Target: the bacterial UPF0213 protein EH105704_02_02120.

Target sequence: MNCWFLYLIRTADNRLYTGITTDTQRRLLQHQAGKGARALRGKGELTMVFTEKIGERSLALRIEYRIKQLPKQEKERLVAGEVALTDLFADLPAPAIRND

Starting nanobody, numbered sequentially along the chain: EVQLVESGGGVVQPGGSLRLSCAASGFTFSDYAMYWYRQAAGIERELIASINFRGFTRYVDSVKGRFTISRDNSENTMYLQMNSLRAEDTGLYYCAKLANPRANGFYVSLEQFDVWGQGTLVTVSS

All structures and binding changes here are computed predictions, not laboratory measurements.

## Design 1: R54W

Binder R54, in CDR2, rests against A80 in a target helix. What R54W does, basically, is reduce predicted binding. The mutant has no reliable placement on the target, so its contacts are unknown. A rigid indole may fit here less easily than a flexible arginine. The starting design remains the running best.

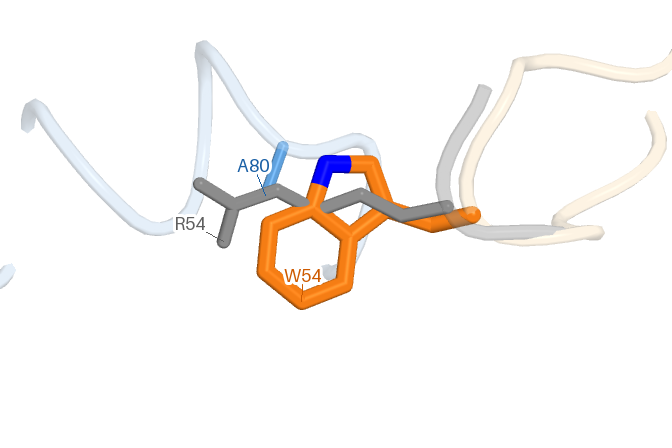
R54W beside target A80, with the old side chain in gray, the new one in orange and the target in blue. The close-ups each come from a single predicted structure, whose polar contacts are dashed; the description keeps to bonds found in a majority of the models.

## Design 2: F106W

Binder F106, in CDR3, hydrogen-bonds through its backbone to target E52. The F106W mutant should bind the target less avidly than the running best, according to the prediction. Its position is uncertain. Tryptophan offers the same backbone groups, so the larger ring is the likely difficulty.

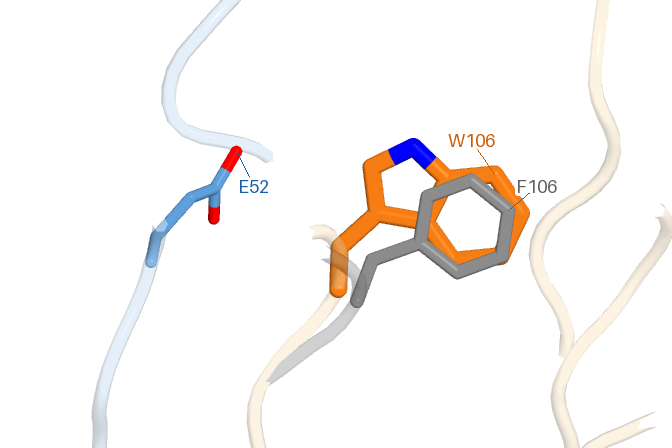
F106W with target E52.

## Design 3: R58G and L110H

Binder R58, in CDR2, forms a salt bridge with target E52, while L110, in CDR3, lies against target D100. On this prediction, R58G with L110H would make binding much weaker. No dependable complex emerges, and the loss cannot be assigned to either mutation alone.

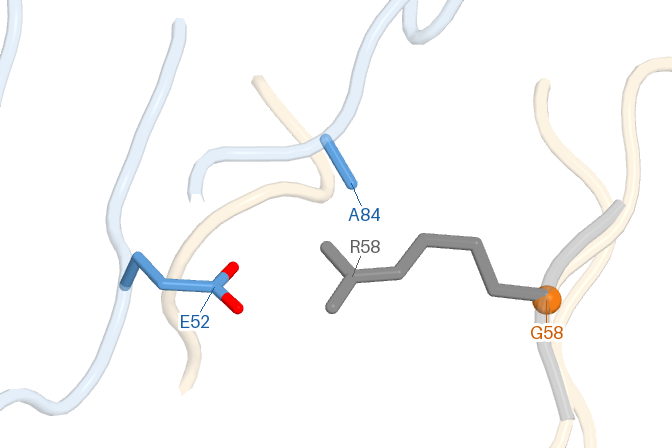
R58G overlaid on the earlier pose, with target E52 and A84.

## Design 4: A103F and N104D

In binder CDR3, A103 touches target V49. Its neighbor N104 pairs backbone to backbone with target strand residues V49 and T51, and also hydrogen-bonds to the backbone of target V79 and A80. What A103F and N104D do together is sharply reduce predicted binding. The new contacts cannot be read with confidence. Added bulk or a negative charge near backbone carbonyls could disturb the strand pairing.

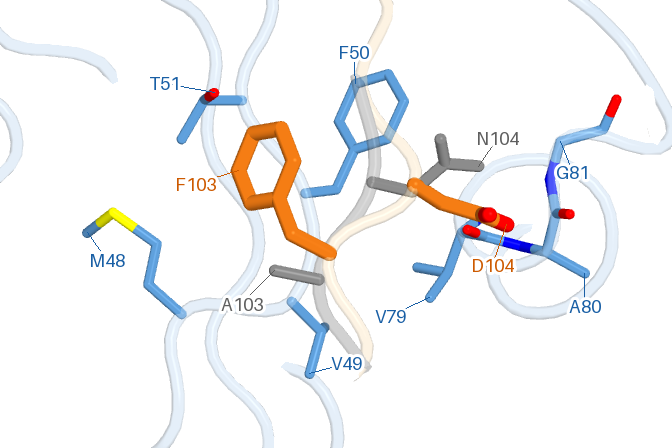
A103F and N104D overlaid on the earlier pose, with target V49, T51, V79 and A80.

## Design 5: V108Y and Q112L

In binder CDR3, V108 only grazes target F5, T51 and D100, while Q112 rests on target T51 and hydrogen-bonds to it. The double mutant is predicted to bind far less avidly than the running best. Its binding geometry is unresolved. Tyrosine may crowd the loop, and leucine cannot form a side-chain hydrogen bond, but these effects are not separated.

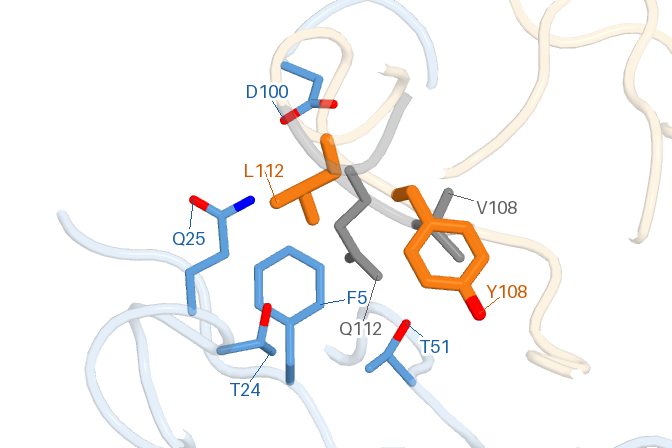
V108Y and Q112L overlaid on the earlier pose, with target F5, T24, T51 and D100.

## Design 6: N104V

Binder N104, which links target strand residues V49 and T51 with helix residues V79 and A80, now changes alone. On this prediction, N104V would make binding much weaker. The mutant finds no convincing placement. Valine branches close to the backbone and may fit poorly between the strand and helix.

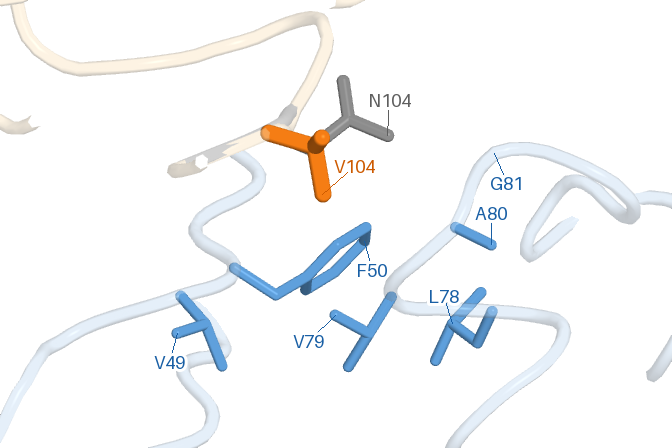
N104V with target V49, F50, V79 and A80.

## Design 7: Y107F and V108I

Binder Y107, in CDR3, pairs its backbone with target K53 and lies against both K53 and P95. Binder V108 makes only glancing contact. What Y107F and V108I do, basically, is lower predicted binding. No trustworthy structure shows why. Either the missing hydroxyl or the extra methyl group could matter.

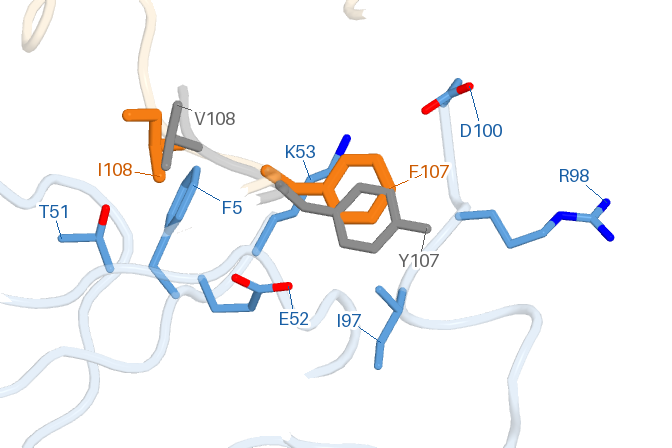
Y107F and V108I with target F5, T51, E52 and K53.

## Design 8: R58I

Binder R58, the salt-bridge partner of target E52, becomes isoleucine. The R58I mutant is expected to bind far less avidly than the running best. Its contacts are unresolved. The mutation both removes a positive charge and puts a branched hydrophobic group near an acidic residue, so it does not show that the salt bridge itself is required.

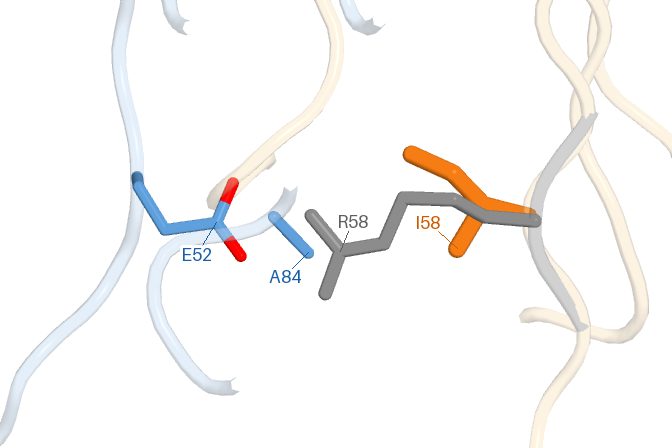
R58I overlaid on the earlier pose, with target E52 and A84.

## Design 9: N104G

Binder N104 pairs with target V49 and T51 through its backbone and reaches target V79 and A80 with the side chain that glycine lacks. On this prediction, N104G would make binding stronger.

The strand pairing survives, while the bonds to the helix disappear. Elsewhere, binder F53 settles against target A80 and binder S109 gains a hydrogen bond to target T24. Binder Q112 loses its hydrogen bond to target T51, and binder E111 comes near the like-charged target D23. Glycine's small size and flexibility may let the loops seat better. N104G is carried forward in the new running best.

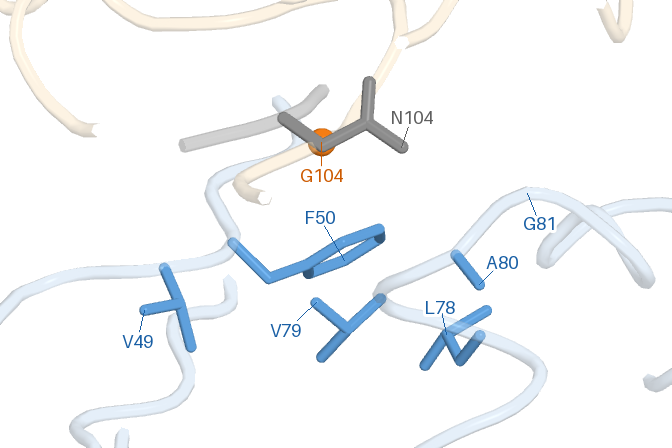
N104G with target V49, F50, V79 and A80.

## Design 10: G104K and Q112I

Binder G104 pairs with target V49 and T51, while binder Q112 now hydrogen-bonds to target T24 and rests on T51. What G104K and Q112I do is greatly reduce predicted binding. The complex is too uncertain to inspect. A long lysine could crowd the strand pairing, consistent with the other results at 104, though losing the glutamine amide may also contribute.

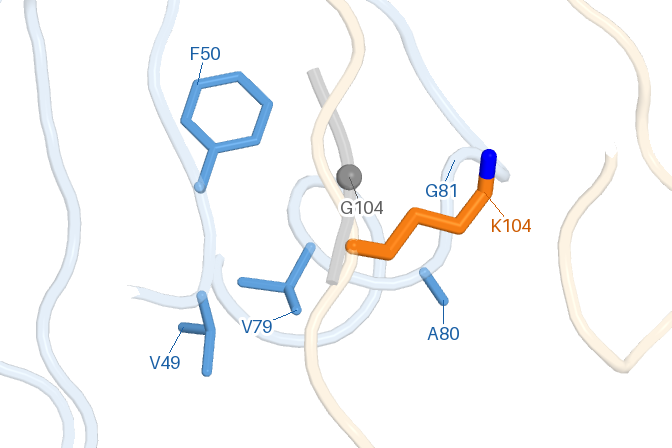
G104K with target V49, F50, V79 and A80.

## Design 11: F53A

Binder F53, in CDR2, leans on target A80. The F53A mutant should, by this prediction, bind less avidly than the running best.

Alanine makes no lasting target contact. Binder N100 also leaves target T47, and binder S109 and E111 lose hydrogen bonds to target T24. New contacts from binder E44 to target R98 and from binder Q112 to target T51 apparently do not compensate. The ring may brace the nanobody against the helix and so help position CDR3.

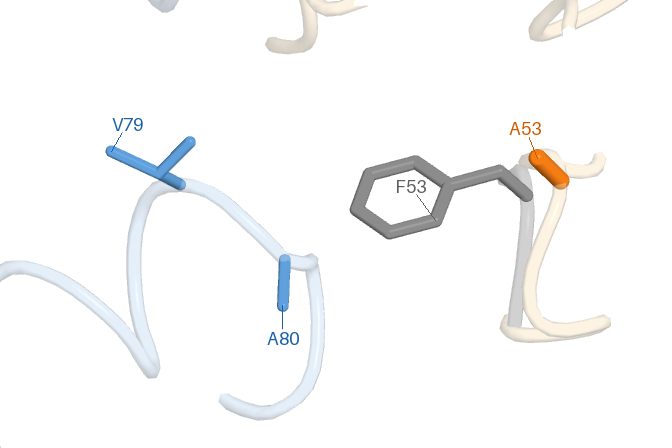
F53A with target V79 and A80.

## Design 12: S109T

Binder S109, in CDR3, touches target F5, hydrogen-bonds to target T24 and bonds through its backbone to target T51. On this prediction, S109T would make binding much weaker. No clear bound arrangement remains. Threonine keeps the hydroxyl, which suggests that its extra methyl group lacks room or distorts the loop.

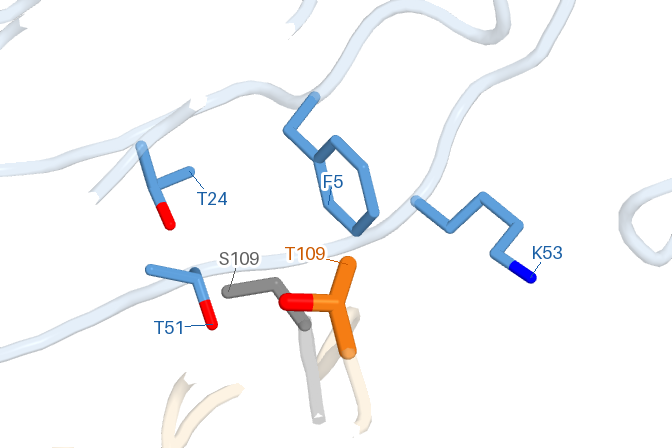
S109T overlaid on the earlier pose, with target F5, T24, T51 and K53.

## Design 13: F53Y

Binder F53 gains a hydroxyl on the ring that meets target A80. What F53Y does, basically, is boost predicted binding.

Tyrosine keeps that contact, and neighboring binder N52 now also nestles against target A80. No new hydrogen bond to the target appears, so a subtle reseating of CDR2 is a plausible reason. F53Y joins N104G in the running best.

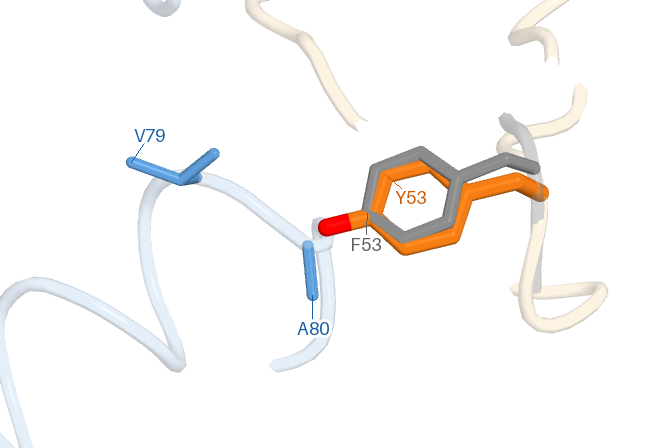
F53Y with target V79 and A80.

## Design 14: Y107E

Binder Y107 lies across target E52, K53 and P95, and its backbone hydrogen-bonds to the first two. The Y107E mutant is predicted to bind far less avidly than the running best. It cannot be placed reliably. Glutamate gives up a broad aromatic surface and may also repel target E52, despite the positive K53 beside it.

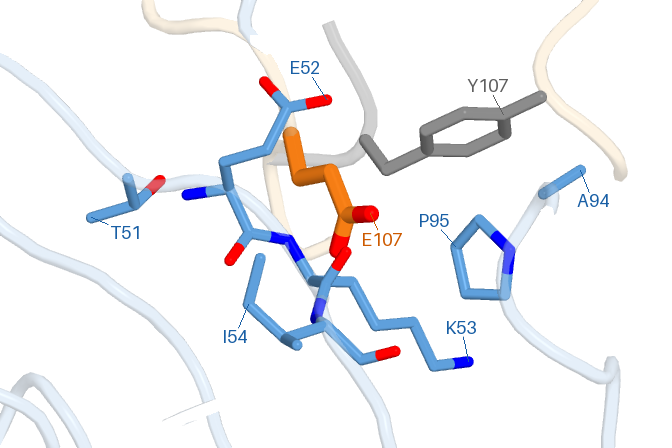
Y107E overlaid on the earlier pose, with target E52, K53, A94 and P95.

## Design 15: R58G

In the running best, binder R58 forms its salt bridge with target E52 and also touches target A84. On this prediction, R58G would make binding little different.

Glycine holds no steady contact, so the salt bridge appears dispensable in this background. The earlier losses may owe more to isoleucine at 58 and to L110H, or the starting design may simply depend more on the arginine. The running best keeps R58.

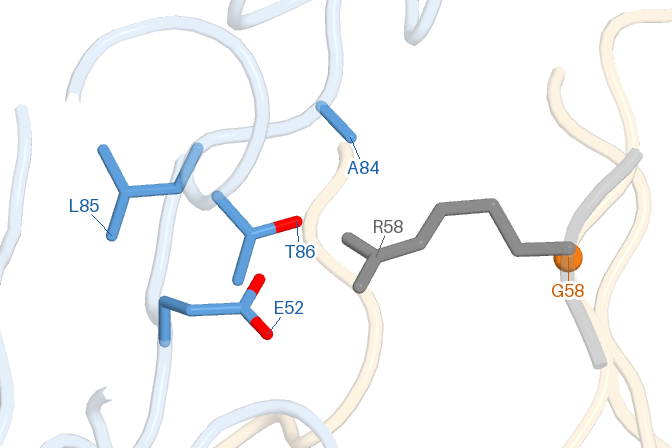
R58G with target E52, A84, L85 and T86.

## Design 16: R102Y

Binder R102, in CDR3, only brushes target V49 and V79. What R102Y does is cut predicted binding sharply.

Tyrosine touches those residues just as lightly. However, binder N52 loses its packing against target A80, and binder S109 loses its hydrogen bonds to target T24 and T51. The effect looks indirect, with arginine perhaps supporting the loop shape that those contacts need.

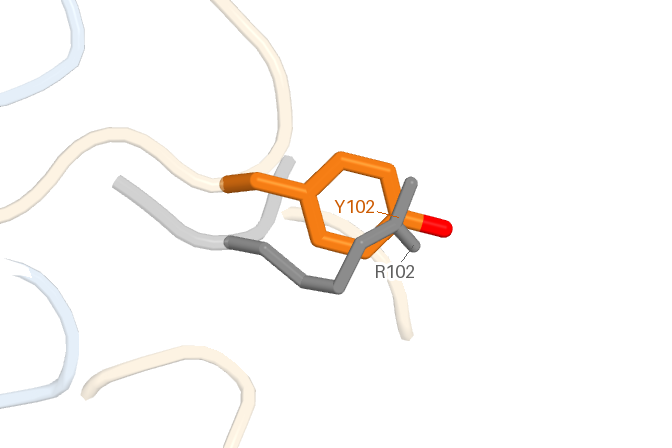
Close-up of R102Y, with no target residue near enough to be drawn.

## Design 17: N52T and L110A

Binder N52, in CDR2, sits against target A80 and hydrogen-bonds to its backbone. Binder L110 has no persistent target contact at this stage. The double mutant is expected to bind the target more avidly than the running best.

Threonine preserves both interactions with target A80, and alanine contacts target D100. Binder S109 now fits against target T24 and T51, and binder E111 is no longer close to target D23. Closer packing and less charge repulsion could explain the gain, though neither mutation is tested alone. Both are carried forward.

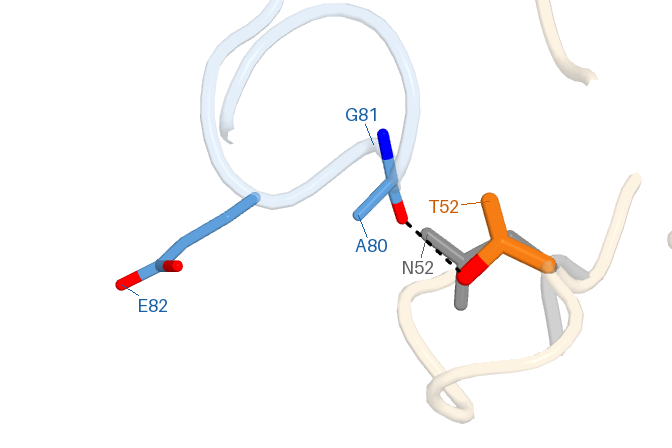
N52T with target A80, G81 and E82.

## Design 18: Y107N and V108Y

Binder Y107 covers target E52, K53 and P95, while binder V108 scarcely reaches target F5 and T51. On this prediction, Y107N with V108Y would make binding much weaker.

Binder N107 now contacts target F5, T51 and K53, and binder Y108 contacts target V49, F50 and T51. The backbone pairing also shifts: binder G104 trades target T51 for V79, and binder F106 trades target E52 for T51. Binder R58 leaves target A84. CDR3 seems to slip into a less favorable alignment despite its new hydrogen bonds, and neither mutation is kept.

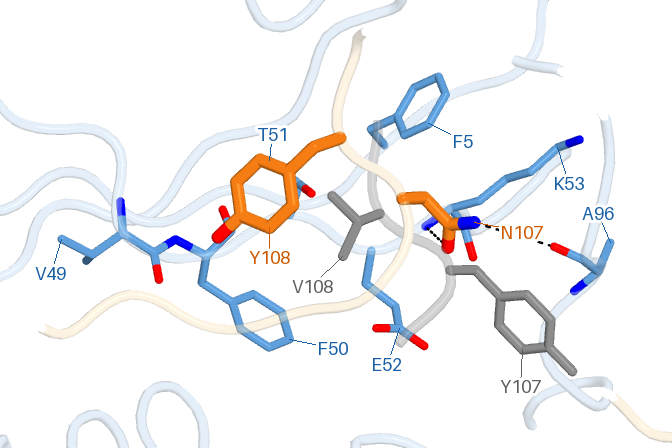
Y107N and V108Y with target F5, V49, F50, T51, E52 and K53.

## Overall best design

The best design carries N52T, F53Y, N104G and L110A, and is predicted to bind far more strongly than the start.

Final sequence: EVQLVESGGGVVQPGGSLRLSCAASGFTFSDYAMYWYRQAAGIERELIASITYRGFTRYVDSVKGRFTISRDNSENTMYLQMNSLRAEDTGLYYCAKLANPRAGGFYVSAEQFDVWGQGTLVTVSS

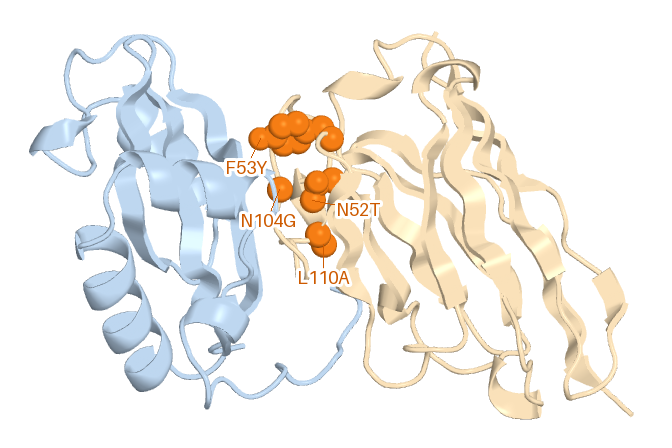
The final complex, with the target in pale blue, the binder in pale orange and side chains that differ from the start as orange spheres.

## What this target wants from a binder

The predictions favor a CDR3 that runs along the target strand from V49 to K53, held by backbone hydrogen bonds from binder positions 104, 106, 107 and 109. Glycine is the best residue tried at 104. Serine suits 109, where it fits among target F5, T24 and T51. Tyrosine is favored at 107, spanning target E52, K53 and P95.

In CDR2, the predictions favor close packing around target A80. Binder position 53 does best with an aromatic ring, tyrosine ahead of phenylalanine. A compact hydrogen-bonding threonine at 52 is favored together with a small alanine at CDR3 position 110. The salt bridge from binder R58 appears optional once G104 and Y53 are present.

The predictions argue against branched hydrophobic residues at binder positions 58 and 104, threonine at 109, negative charge at 107 and tryptophan at 54 or 106. They also favor keeping R102 over tyrosine, although it hardly touches the target. Binder A103, V108 and Q112 are safest left alone, with the caveat that each changes only alongside another mutation.